The starting design was an 84-residue helical minibinder that lay with its first and third helices against the sulfurtransferase complex subunit TusC from Methylococcaceae. Nothing was measured experimentally; all structures and binding effects were computational predictions.

Target sequence: MIKNFLFVMSQAPHDGAGVQETLDIILTTAAFDQSVSLLFLDDGVLQLHQRQQSEKVGLKDTAAIFQALQIYDVHEYFVESESLQHRGLKPGNLILPVQEVYRKDINALMRRFDRVISA

Starting binder sequence: GAALILAYTNLYLRKYKGIKKEAEEYAVETGDEEKQKELLVEKGAKAVDEVVAAFPDPELRAELEDILRRLAKVFVYVVDLVEN

Binder helix 3 ran along the target helix that carries Asp24, Ile25, Thr28 and Phe32. Its Arg70 formed a salt bridge with target Asp24, its Leu71, Val74, Tyr77 and Val78 followed the helical surface, and its Leu81, Val82 and the terminal Asn84 reached the target's strands. From helix 1, Leu13 sat among target Leu27, Ala31 and Tyr72, while Tyr16, Lys17 and Lys20 gathered around target Phe32. Each step modified the incumbent, the best design up to that point, and was compared with it.

In step 1, with V74Y in helix 3, the complex was predicted to form much less readily. Val74 had rested against target Asp24 and Ile25. Tyrosine kept these neighbours and reached target Glu21, but binder Val78 lost target Ile25 and binder Leu13 lost target Leu27. The larger ring may have prevented the helices from seating closely.

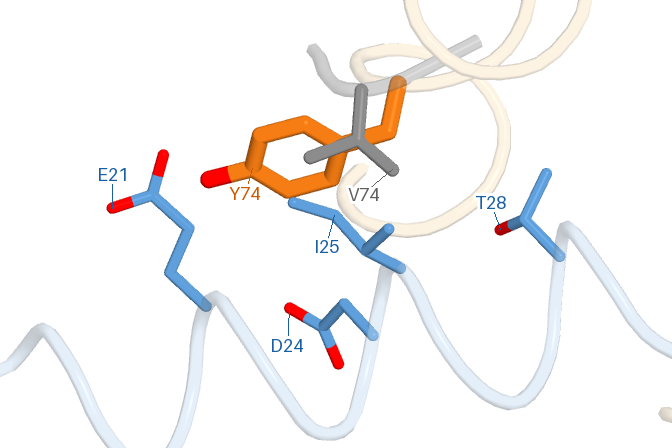
V74Y is shown with the old side chain in gray, the new one in orange, and target Glu21, Asp24, Ile25 and Thr28 in blue. In every panel, a dashed line is a polar contact in that particular model; the text follows the consensus of the predictions, so the two can differ.

In step 2, L13V was expected to weaken binding greatly. The shorter valine no longer reached target Leu27 and only grazed Ala31 and Tyr72, and binder Asn10 and Leu71 also lost packing in that patch. A new hydrogen bond from binder Lys17 to the backbone of target Ala31 apparently did not make up for the lost reach.

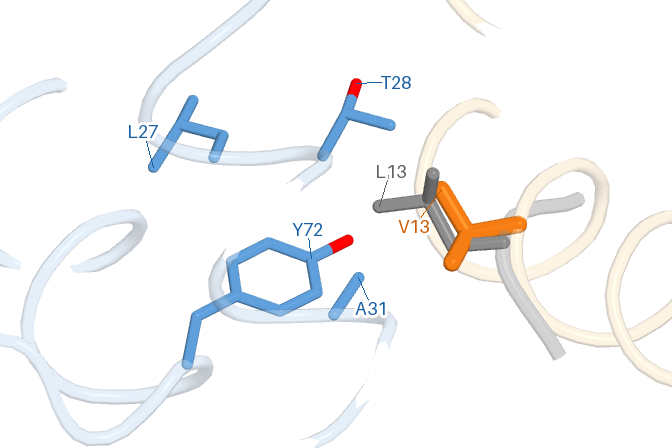
L13V is shown with target Leu27, Thr28, Ala31 and Tyr72.

Predicted binding after L81Y, in step 3, was far worse than that of the incumbent. Leu81, near the end of helix 3, had lain against Phe5 on a target strand. The variant could not be placed reliably on the target, possibly because a longer, rigid ring with a polar tip fitted this nonpolar site poorly.

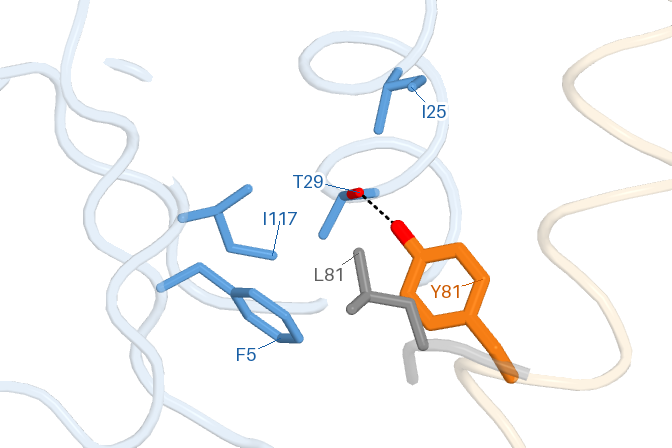
L81Y is shown with target Phe5, Ile25, Thr29 and Ile117.

Step 4, I5V, was computed to be a probably neutral change. Ile5 in helix 1 had only brushed target Gly58, and valine settled more fully against it. Exchanging similar branched side chains at the interface margin seemed to matter little, and the replacement was not kept.

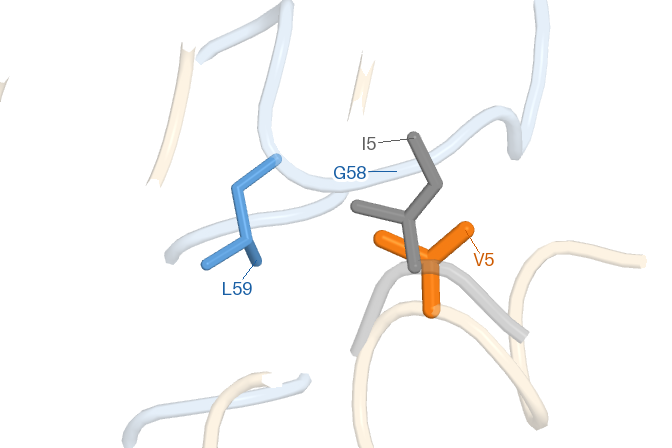
I5V is shown beside target Gly58 and Leu59.

Once the binder acquired V82N in step 5, the modelled complex was much less stable. Val82 had touched target Gln34 and hydrogen-bonded through its backbone to target Lys3. No dependable binding mode emerged for the variant. Since asparagine could in principle make the same backbone bond, the result suggested a need for valine's compact, nonpolar side chain.

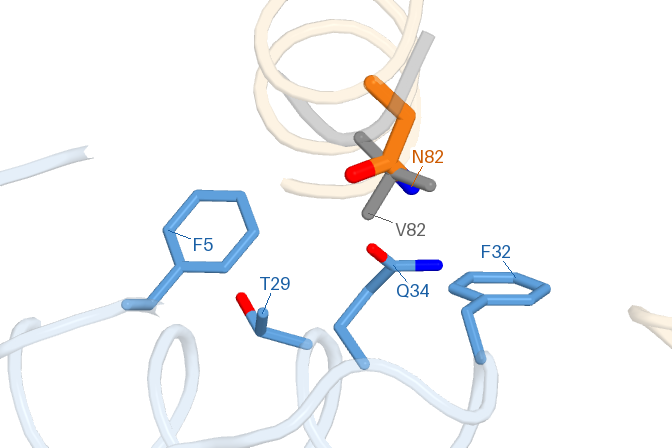
V82N is shown with target Phe5, Thr29, Phe32 and Gln34.

Grafting K17R/R70L onto the incumbent in step 6 greatly loosened its predicted grip. Binder Lys17 and Arg70 had formed salt bridges with target Asp33 and Asp24, respectively, and the variant's position on the target was uncertain. Removing the charge opposite Asp24 was a plausible cause, but the two replacements were not tested separately.

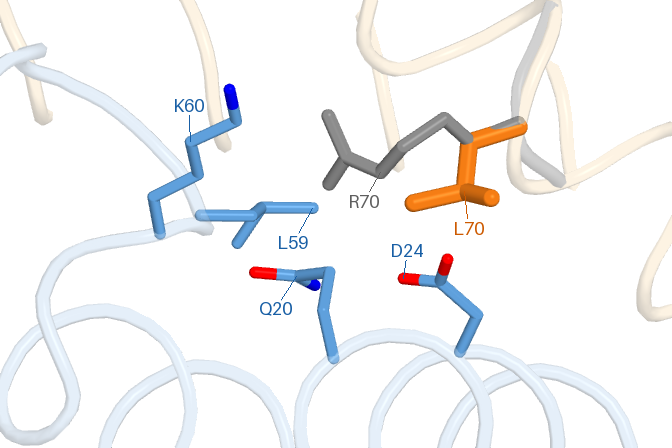
R70L is shown with target Gln20, Asp24, Leu59 and Lys60, the variant laid onto the earlier design's pose.

With R70K, in step 7, the complex was expected to form far less readily. Arg70 had leaned on target Gln20 while pairing with Asp24, and the lysine variant found no well-defined placement. Positive charge alone therefore seemed insufficient; arginine's greater reach and flat, hydrogen-bonding guanidinium group may have been needed.

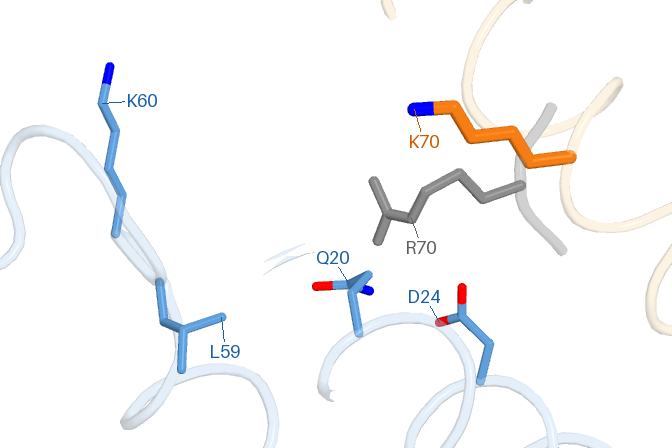
R70K is shown with target Gln20, Asp24, Leu59 and Lys60.

In step 8, L81K was predicted to weaken binding severely. The model was too uncertain to show what took the place of leucine's contact with target Phe5. Burying a charge there would probably be costly, and together with the tyrosine result this pointed to a site suited to a medium-sized hydrophobic residue.

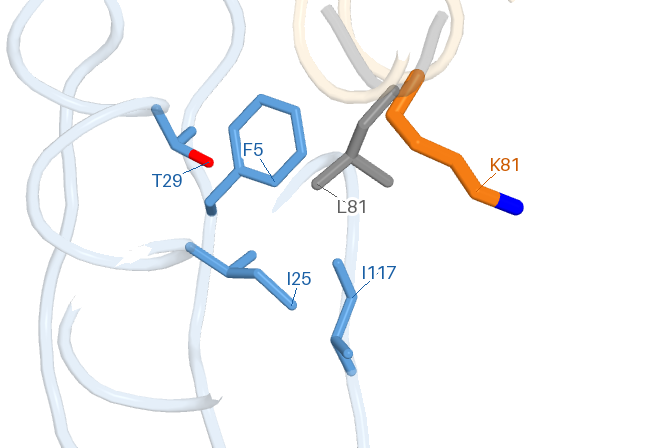
L81K is shown with target Phe5, Ile25, Thr29 and Ile117.

Computed binding after L13E/L71R, in step 9, was better than that of the incumbent, and both replacements were carried forward. Binder Arg71 kept leucine's contacts with target Asp24 and Leu27 while adding a salt bridge to Asp24 and a hydrogen bond to Tyr72. Binder Glu13 gave up target Leu27 but stayed against Ala31 and Tyr72, and also hydrogen-bonded to that tyrosine. Meanwhile binder Asn10 lost its hold on Tyr72, and binder Leu6 left target Ala68. The new side chains seemed to preserve packing with their carbon stems while satisfying polar target groups with their tips. Their opposite charges may also have complemented each other, and neither could be credited alone.

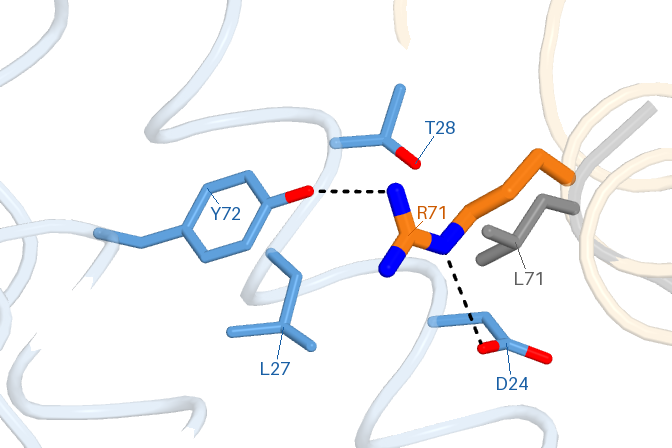
L71R is shown with target Asp24, Leu27, Thr28 and Tyr72.

Step 10, E24Y, gave what was probably a better binder by prediction, and it became the incumbent. Neither glutamate nor tyrosine at this helix 1 position made lasting contact with the target, and elsewhere binder Tyr16 eased away from target Phe32. The contacts did not explain the gain.

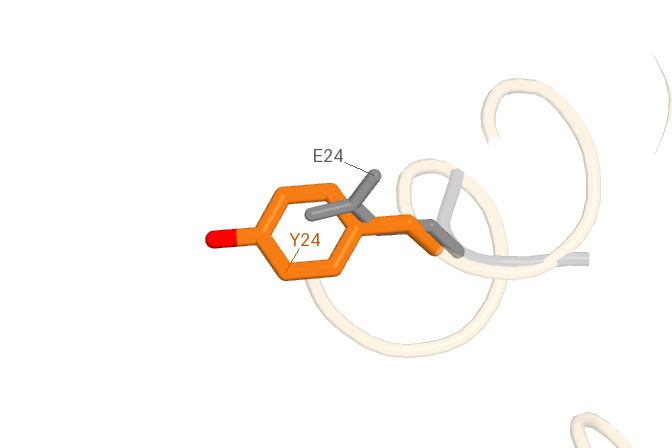
E24Y is shown on the binder, with no target residue near enough to be drawn.

With K17Y acquired in step 11, the complex was predicted to be far less stable. Tyrosine remained against target Phe32 but replaced lysine's salt bridge to target Asp33 with a hydrogen bond. Binder Phe75 gained contact with target Thr28, yet the loss of charge pairing with the acidic loop residue probably mattered more.

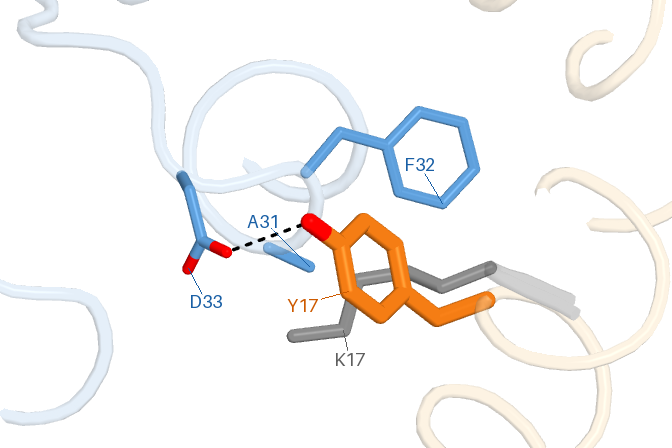
K17Y is shown with target Ala31, Phe32 and Asp33.

Introducing K20L into the incumbent in step 12 sharply loosened its modelled grip. Binder Lys20 had lain against target Phe32, whereas leucine made no persistent contact. Binder Tyr16 returned to Phe32 and Phe75 met target Thr28, but binder Glu13 lost target Ala31 and binder Val82 lost a contact it had by then made with Phe32. Lysine's long chain probably supplied reach that the more hydrophobic leucine lacked.

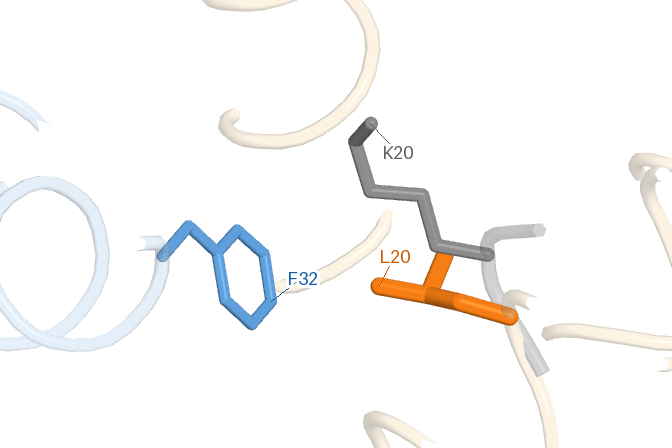
K20L is shown with target Phe32.

When the binder underwent L6E in step 13, the complex was computed to form much less readily. Leu6, which in the incumbent rested on target Ile71, gave way to a glutamate with no stable partner. Binder Glu13 lost its packing against target Ala31 and Tyr72, and the salt bridge from binder Lys17 to target Asp33 disappeared. Helix 3 gained contacts with target Thr28 and Arg115, but removing a hydrophobic anchor appeared to have unsettled helix 1.

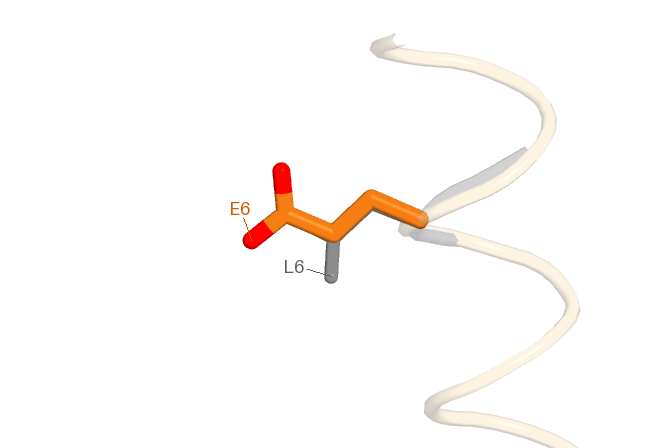
L6E is shown with the old binder laid onto the new pose and no target residue near enough to be drawn.

In step 14, Y16L was expected to improve binding, and it was retained. Tyr16 had come to make only glancing contact with target Thr28 and Phe32, whereas leucine sat directly against the Phe32 ring. Binder Val79 and Val82 drew back from that ring, suggesting that a good fit at position 16 was worth more than those contacts.

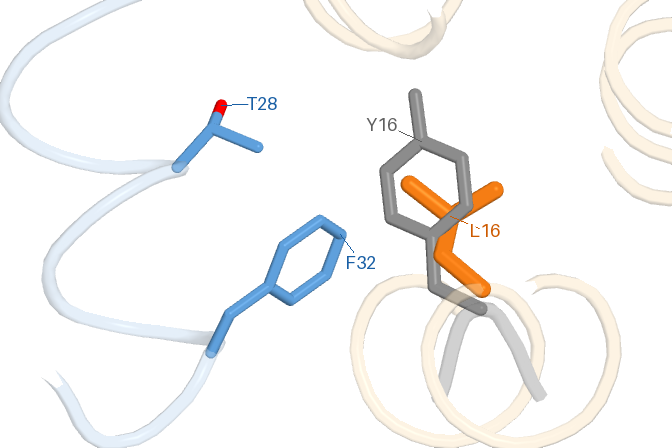
Y16L is shown with target Thr28 and Phe32.

Predicted binding after L16F/V79L, in step 15, was far worse than that of the incumbent. Both enlarged side chains touched target Phe32, which Val79 had only skimmed, and binder Leu6, Phe75 and Val82 gained contacts with target Gln67, Thr28 and Phe32, respectively. Binder Lys17, however, lost its place against Phe32. Crowding around the ring was a possible explanation, although the effect could not be assigned to either replacement.

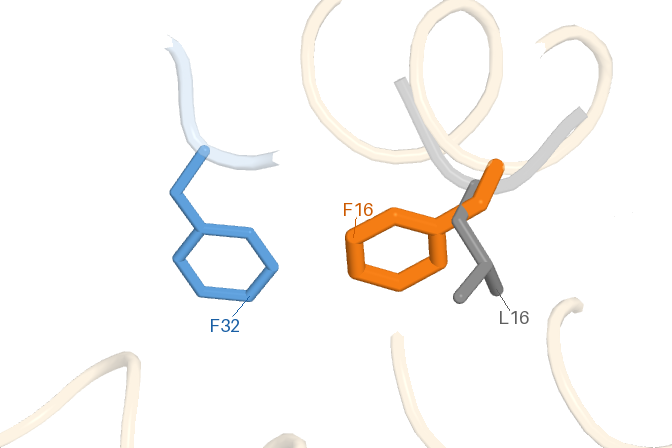
L16F is shown with target Phe32, the old binder laid onto the new pose.

Step 16, V78Q, was predicted to give a much worse binder. Val78 had nestled among target Ile25, Thr28, Thr29 and Phe32, in the middle of the interface. The variant yielded no trustworthy arrangement, perhaps because glutamine was too long for this hollow and its amide too polar to bury there.

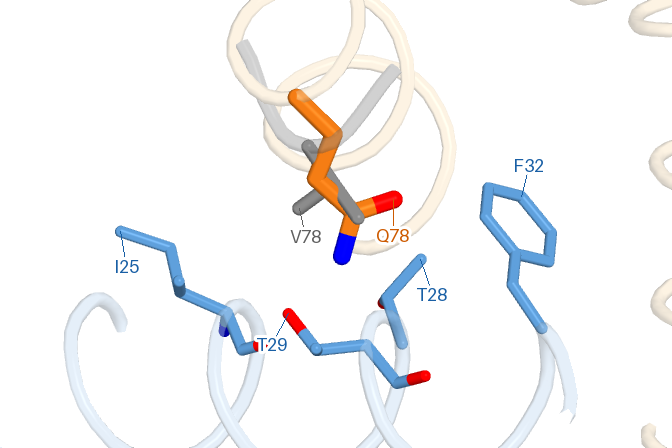
V78Q is shown with target Ile25, Thr28, Thr29 and Phe32, the variant laid onto the earlier design's pose.

Once the binder acquired V78R in step 17, the computed complex was far less stable. Its geometry again could not be established. Arginine brought both bulk and charge to the site valine had filled, supporting the inference that this position needed a small nonpolar side chain.

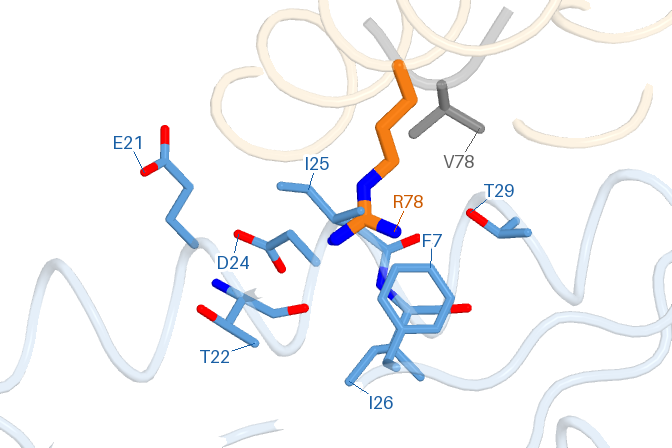
V78R is shown with target residues including Phe7, Glu21, Asp24, Ile25 and Thr29, the variant laid onto the earlier design's pose.

The best design overall carried L13E/Y16L/E24Y/L71R. It was predicted to bind far better than the starting design, and its interface was modelled with confidence.

Final binder sequence: GAALILAYTNLYERKLKGIKKEAYEYAVETGDEEKQKELLVEKGAKAVDEVVAAFPDPELRAELEDILRRRAKVFVYVVDLVEN

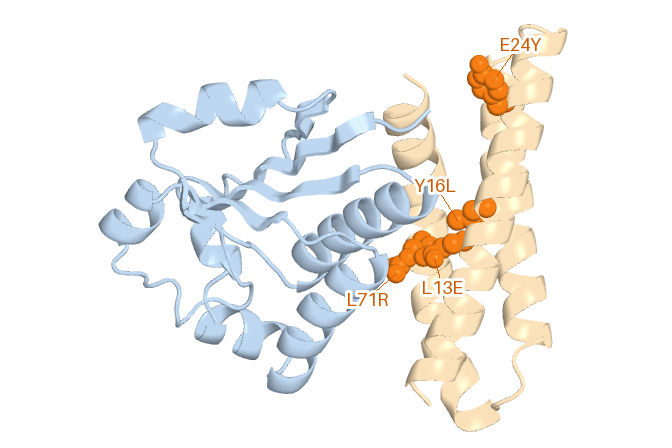
The final complex is shown with the target in pale blue, the binder in pale orange, and the side chains that differ from the start as orange spheres.

Taken together, the predictions favored a binder with compact nonpolar side chains along helix 3: valines at 74 and 78 against the target helix around Ile25, leucine at 81 beside the target's strand phenylalanines, and valine at 82 next to target Gln34. Around this core they favored well-matched polar partners, with binder Arg70 and Arg71 at target Asp24, binder Lys17 at target Asp33, and the jointly introduced Glu13 and Arg71 hydrogen-bonding to target Tyr72. Target Phe32 was best served by leucine at binder position 16 and the long chains of Lys17 and Lys20, while binder Leu6 supplied a hydrophobic contact with target Ile71. Tyrosine at binder position 24 was also favored, for no evident reason at the interface. The predictions argued against large or polar residues in the helix 3 core, a charge at position 6, shortening position 13 to valine, replacing Lys17, Lys20 or Arg70, and enlarging positions 16 and 79 together.